User: The target is archaeal ribonuclease P protein component 1.

Target sequence: MITPQNITAHEWIGLRVKIAKSTDPTLQGLEGVVRDETMNTFTIETNGKLRQVQKQKTIFRAELPTEKVEVDGSLLRFRPEDRVKKGLRKW

Starting minibinder: PSLADIARDAIRALFRGDLTGIVVLAPDGDVRHVILQQPDGSLLEFRFPPISPSRLRQTFEFVDQDGRTYRARVRVNPNDPNDVEVDVEDLN

A model of the two together, with the target as the first chain:
């Protein structure tokens, strides 16, 4: 299932998340459930309202079954199946 | 860069409050693992003992996913939280 080791290659729809850090201070601490995901954004439901949040320049804290994980949103760009492409990135 | 160099940079970022990669948290909020995603898609994992961010000087041992061991020496400047010195020694 979803783990810290596969989270960047896993879909996030249904995960409970918190915005741990953002360049937009109005998003700090926003907490909710991911309802939709595009290449560059998540849509998070908070109290019945939907907010679209950029992945870049944002740190997400995701609740997994047995632990919490903070992930740099820049690692979550693209669709889950394409997030890490072998041989296309330089160190 | 060597694995020790990569670990040193990750520990420095962690103590500066910057995020590098994926950080696994204990229930109390302490960092337990740092997972770095390399350009080829492979992962590096460093597992830490409980460490105190309030100590100005710390020495601790940690391990990577292959069981290789390292010793970190961390010095934090109390007057400049961005001034963090880290030395990492490969113990293998």
């Amino acid at each position: 299932m979803i783990t810290p080791q596969n989270i960047t290659a896993h879909e996030w729809i249904g995960l409970r998340v918190k915005i741990a850090k953002s360049t937009d201070p109005t998003l700090q601490g926003l907490e909710g459930v991911v309802r939709d995901e595009t290449m560059n954004t998540f849509t998070i439901e908070t109290n019945g309202k939907l907010r679209q949040v950029q992945k870049q320049k944002t740190i997400f804290r995701a609740e997994l079954p047995t632990e919490k994980v903070e992930v740099d949103g820049s690692l979550l760009r693209f669709r889950p199946e394409d997030r890490v492409k072998k041989g296309l990135r330089k160190w | 860069p060597s694995l020790a160099d990569i670990a040193r940079d990750a520990i420095r970022a962690l103590f500066r409050g910057d995020l590098t990669g994926i950080v696994v948290l204990a229930p109390d909020g302490d960092v337990r693992h740092v997972i770095l995603q390399q350009p080829d898609g492979s992962l590096l994992e460093f597992r830490f003992p409980p460490i105190s961010p309030s100590r100005l000087r710390q020495t601790f041992e940690f391990v990577d996913q292959d069981g290789r061991t390292y010793r970190a020496r961390v010095r934090v400047n109390p007057n400049d939280p961005n001034d963090v010195e880290v030395d990492v020694e490969d113990l293998n």

Advisor: Every structure and outcome here is a computed prediction, untested by experiment.

User: Where does binder mutation I22S stand relative to the starting template?

Advisor: Behind it in predicted binding. Binder I22, on the first strand, rests against target T8, V69 and V71, whereas the serine variant cannot be placed reliably. Serine is probably too small and polar for this largely hydrophobic patch.

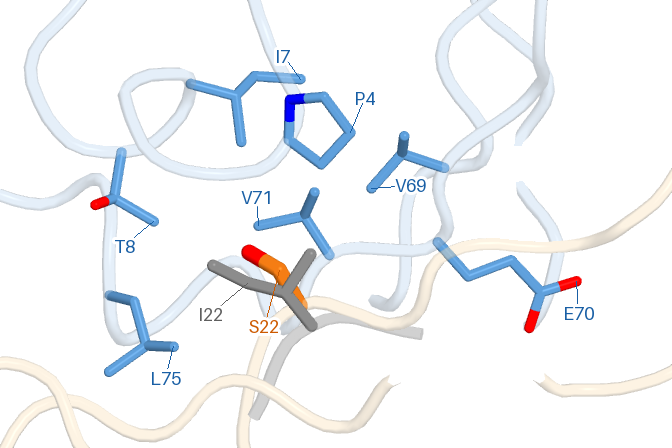
I22S, with the old side chain gray, the new one orange and target residues blue, including T8, V69 and V71. Dashes in these pictures mark polar contacts in a single prediction; the text follows the consensus of the predictions, so the two can differ.

User: Does L19K+E45K do anything to binding?

Advisor: Yes, it is predicted to weaken it. Binder loop residue L19 lies against target I59, V71 and D72, while E45, on the binder's third strand, hydrogen-bonds to target Q5. With both lysines, no dependable pose emerges, and neither can be blamed alone.

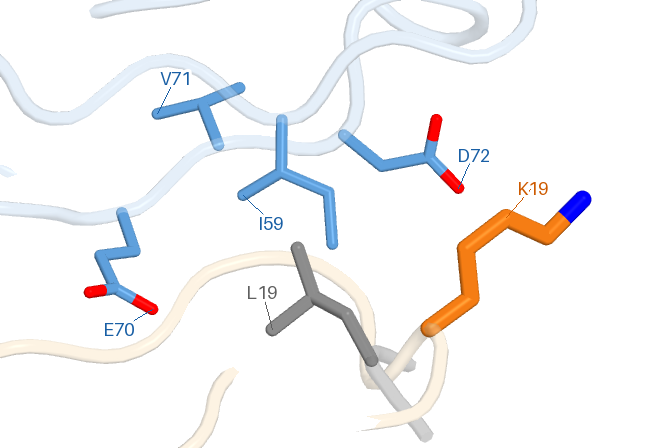
L19K beside target I59, E70, V71 and D72.

User: Does G21Y bring stronger binding than the template's?

Advisor: No, modelled binding weakens. Binder G21 sits in a loop, grazing target E70, V71, D72 and L75. The variant's placement is uncertain; tyrosine may lack room, or disfavor a backbone shape that glycine allows.

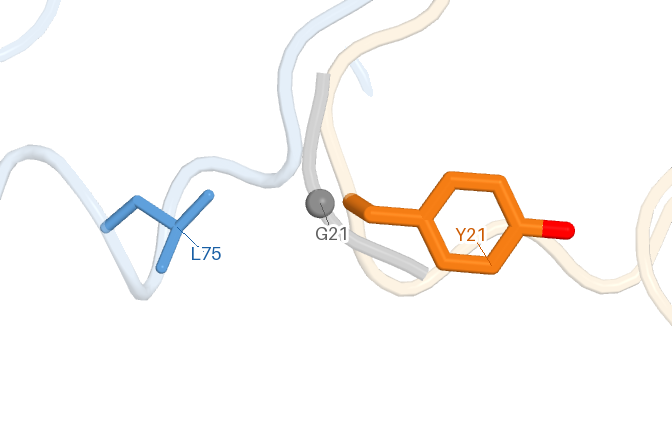
G21Y beside target L75.

User: Would Q37P disrupt binding?

Advisor: No, it greatly enhances predicted binding and joins the template. On the binder's second strand, Q37 brushes target T8, whereas proline brushes target L75. Binder T20 also settles against L75, while binder L19 loses target I59. Proline's rigid ring may favor a better-fitting shape, though these modest shifts hardly explain so large a gain.

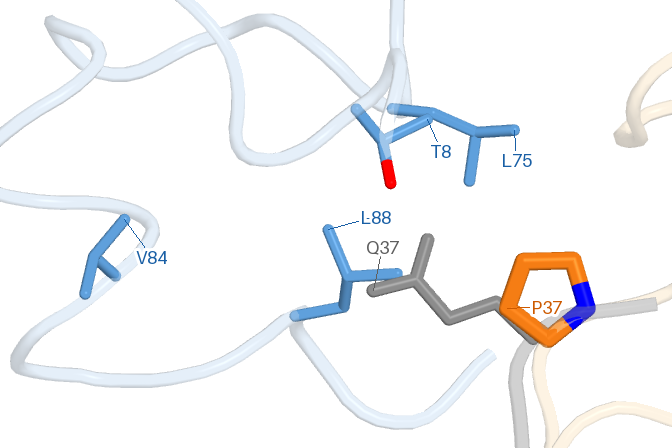
Q37P with target T8, L75, V84 and L88.

User: Does binding survive V24L intact?

Advisor: No, it weakens sharply in the prediction. On the binder's first strand, V24 fits against target P4, E67 and V69; leucine keeps P4 and V69 but loses E67. Valine's compact, strand-favoring shape may matter more here than hydrophobicity alone.

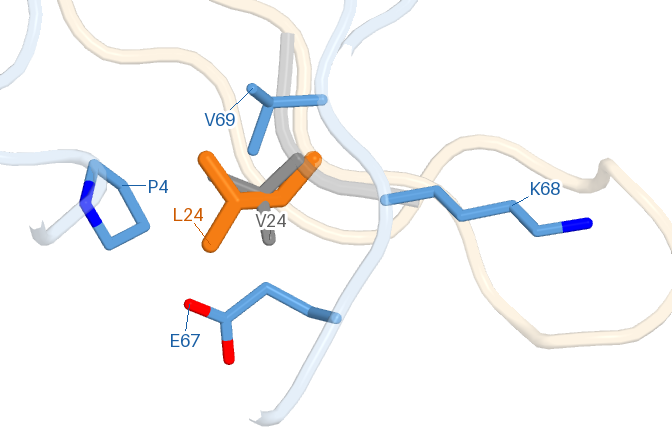
V24L with target P4, E67, K68 and V69.

User: Is binding preserved with R73T?

Advisor: Yes, predicted binding is essentially preserved. Neither residue, on the binder's fifth strand, makes lasting contact with the target, which probably explains the indifference. The template keeps R73.

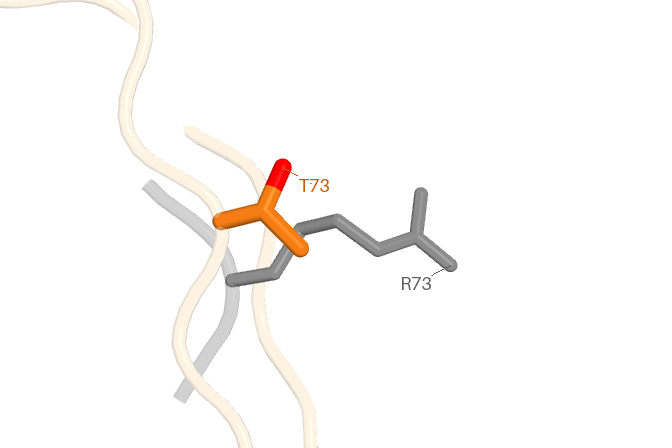
R73T, with no target residue near enough to draw.

User: Where does V23A stand against the template?

Advisor: Ahead in computed binding, so it is carried forward. Both residues make the same backbone hydrogen bond from the first strand to target E70. Binder L19 gains contact with target I59, E70 and V71, while binder T20 eases off target L75. The benefit may come from this resettling of the neighboring loop.

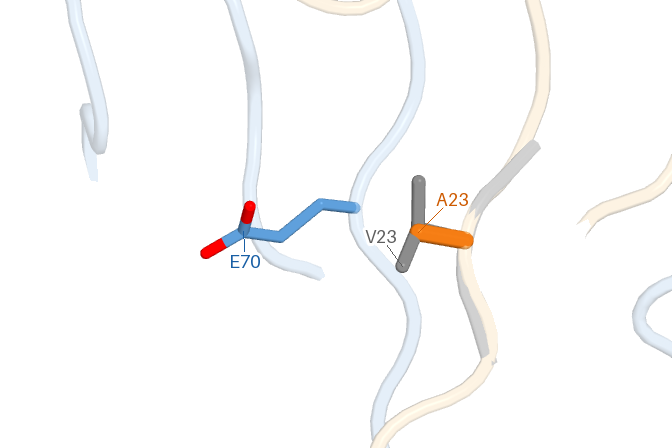
V23A beside target E70.

User: Does H33M+P53R affect binding at all?

Advisor: Yes, it is predicted to strengthen it, and both mutations enter the template. Binder position 33, on the second strand, only skims target Q5 before and after. In a binder loop, P53 has no persistent target contact, but arginine forms a salt bridge with target E70, despite the like charge of target R61 nearby. That bridge plausibly helps, though the trial isolates neither mutation.

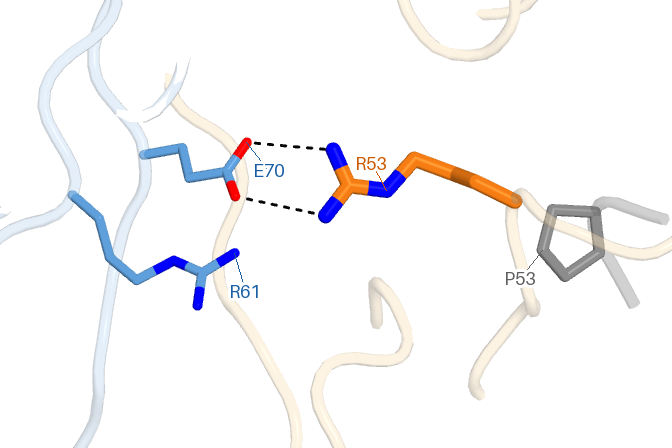
P53R with target R61 and E70.

User: Does T20S make binding stronger?

Advisor: No, modelled binding matches the template, which keeps T20. This loop threonine lightly touches target D72 and L75; serine hydrogen-bonds to D72. Binder R16 gains a backbone hydrogen bond to target K21, but binder D18 loses its salt bridge to K21, and binder L19 leaves target I59 and E70. The gains and losses may cancel.

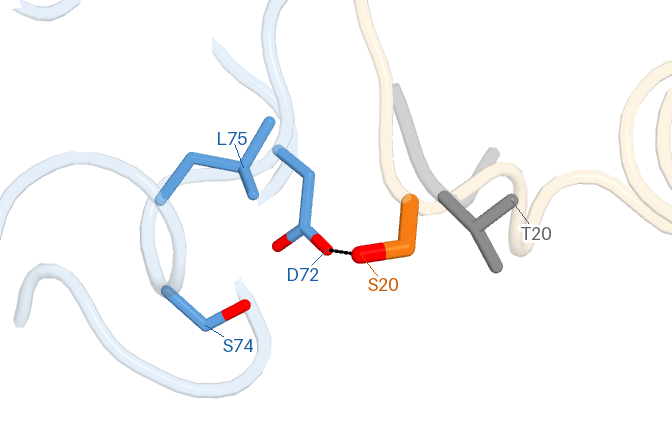
T20S with target D72, S74 and L75.

User: Would M33Y+E45R disrupt binding?

Advisor: Yes, predicted binding suffers. Binder M33 and E45 both graze target Q5. Tyrosine makes only glancing contact with target P4, Q5 and E67, and arginine finds no steady partner. Binder G17 and D18 lose target K21, and binder L19 loses target I59. New contacts, from binder R16 to target K21 and binder T20 to target D72 and L75, apparently fail to compensate. Either mutation could be responsible.

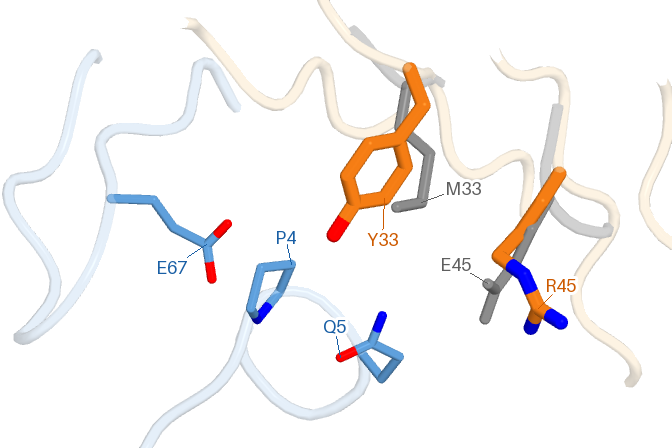
M33Y+E45R with target P4, Q5 and E67.

User: Does binding survive E45M intact?

Advisor: Yes, it is expected to stay intact. Methionine, like glutamate, scarcely reaches target Q5, suggesting that the negative charge is dispensable in this template. E45 stays.

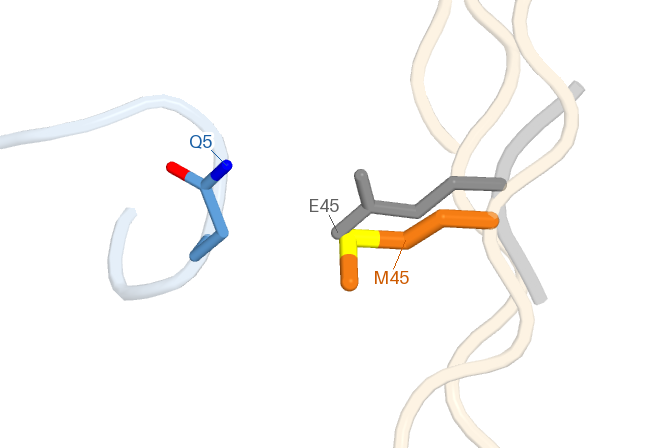
E45M beside target Q5.

User: Is binding preserved with L25F+L43F?

Advisor: No, computed binding is reduced. Binder L25, on the first strand, lies against target R61, K68 and E70. Phenylalanine keeps the latter two and the backbone hydrogen bond to K68, but loses R61. On the third strand, binder L43 nestles against target Q5, which phenylalanine only brushes. The binder's loop also trades contacts, losing target I59 and the salt bridge to target K21 while gaining a hydrogen bond to target D72. Flat rings may fit less well than leucine at one or both sites.

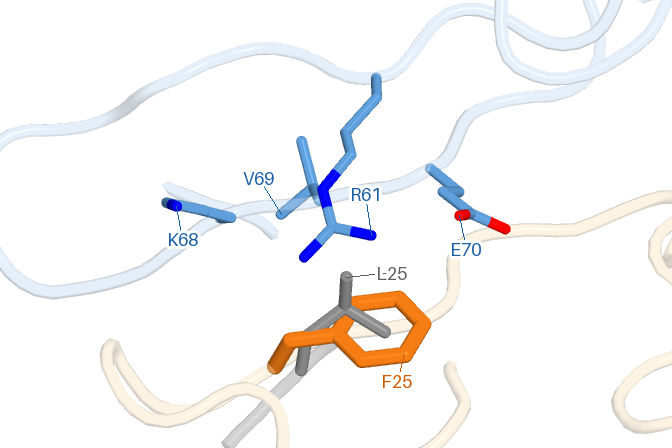
L25F with target R61, K68, V69 and E70.

User: How does A23K compare with the template?

Advisor: It falls behind in predicted binding. Lysine keeps the backbone hydrogen bond to target E70 and adds packing and a salt bridge there, while binder E45 closes on target Q5. However, binder D18 loses target K21, and binder L19 loses target I59 and E70. A new bridge may offer little when binder R53 already pairs with E70 in the template.

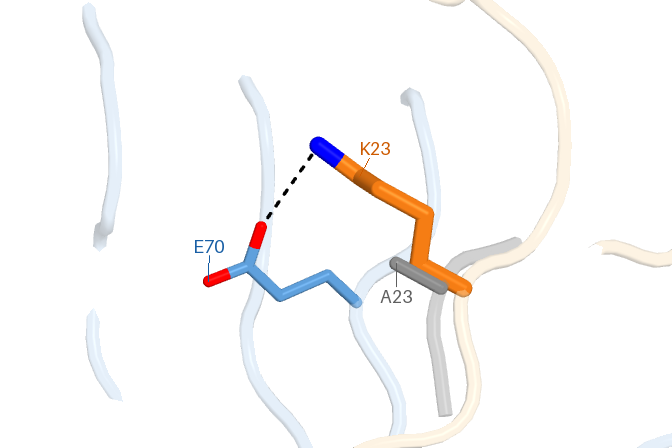
A23K beside target E70.

User: Does Q38E do anything to binding?

Advisor: Not really, it is predicted to be neutral. Neither glutamine nor glutamate at this second-strand position engages the target consistently, so the added charge has no evident partner there. The template keeps Q38.

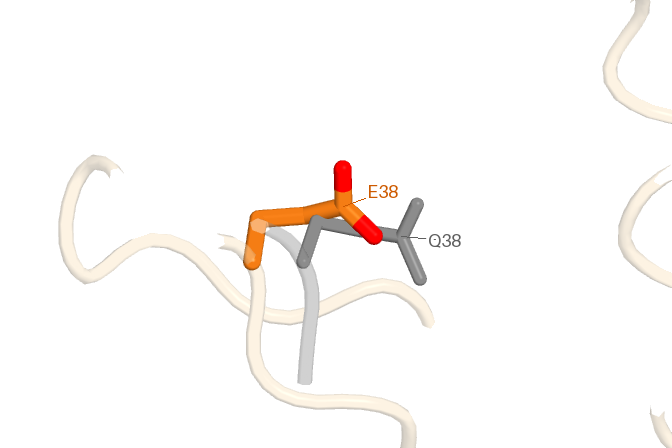
Q38E, with no target residue close enough to show.

User: Does A23W+I35M bring stronger binding?

Advisor: No, modelled binding weakens greatly. Tryptophan keeps the backbone hydrogen bond and leans on target I59 and E70. On the second strand, methionine meets target P4 and Q5 as isoleucine does. Binder I22, however, loses target V69. The bulky tryptophan may unseat its neighbor, but its effect cannot be separated from that of I35M.

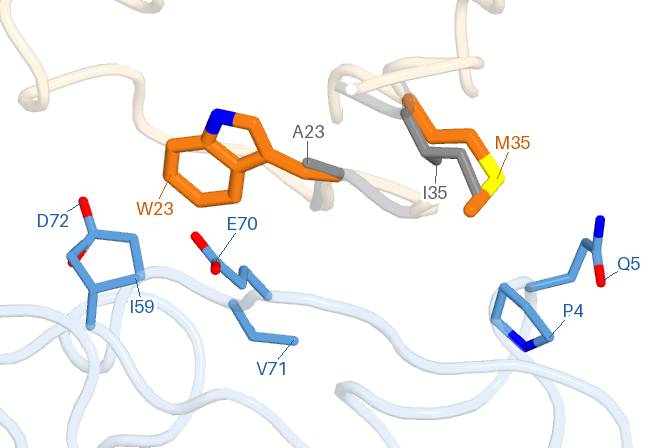
A23W+I35M with target residues including P4, Q5, I59 and E70.

User: Would A23I disrupt binding?

Advisor: No, predicted binding looks undisturbed, and A23 stays. Isoleucine retains the backbone hydrogen bond and adds side-chain contact with target E70, while binder T20 gains target L75. Binder D18 and L19 lose the same contacts as with A23K, so those losses alone cannot explain lysine's result. Nor is smaller simply better, since isoleucine matches alanine.

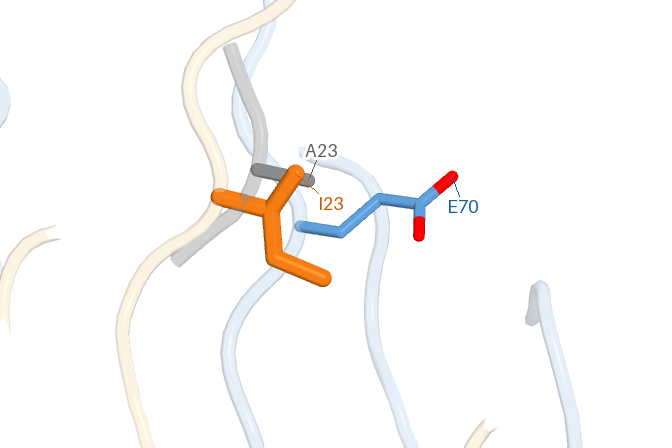
A23I beside target E70.

User: Which design ranks best overall?

Advisor: The one carrying V23A+H33M+Q37P+P53R, with a confidently modelled interface and far better predicted binding than the start.

Final sequence: PSLADIARDAIRALFRGDLTGIAVLAPDGDVRMVILPQPDGSLLEFRFPPISRSRLRQTFEFVDQDGRTYRARVRVNPNDPNDVEVDVEDLN

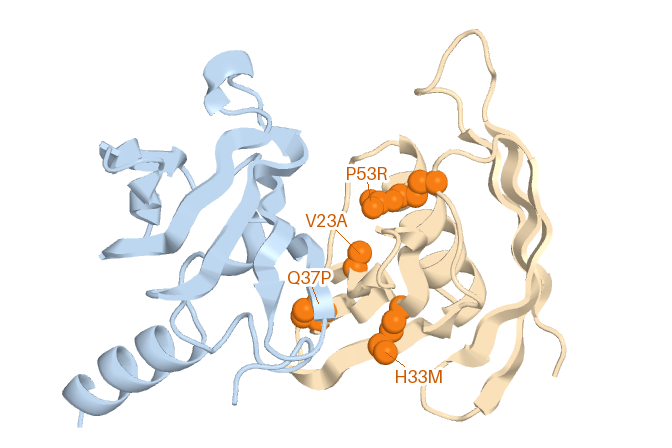
The final complex, with the target pale blue, the binder pale orange and side chains that differ from the start as orange spheres.

User: What does this target want from a binder?

Advisor: The predictions favor backbone pairing along the target's strand, with binder G21, A23 and L25 hydrogen-bonded to target D72, E70 and K68, respectively. Aliphatic side chains surround this pairing: binder L19 on target I59 and V71, binder I22 on target I7, V69 and V71, binder V24 on target P4, E67 and V69, and binder L25 on target R61. Binder I35 and L43 cover target Q5, and proline at binder position 37, the largest single gain, meets target L75.

Complementary charges complete the interface, with binder D18, R32 and R53 pairing with target K21, E67 and E70, respectively. Binder position 23 accepts alanine or isoleucine, and Q38E, E45M and R73T make little difference.

On the binder, the predictions favor avoiding serine at 22, tyrosine at 21, lysine at 23 and especially leucine at 24. They also count against L19K+E45K, M33Y+E45R, L25F+L43F and particularly A23W+I35M, though only as pairs.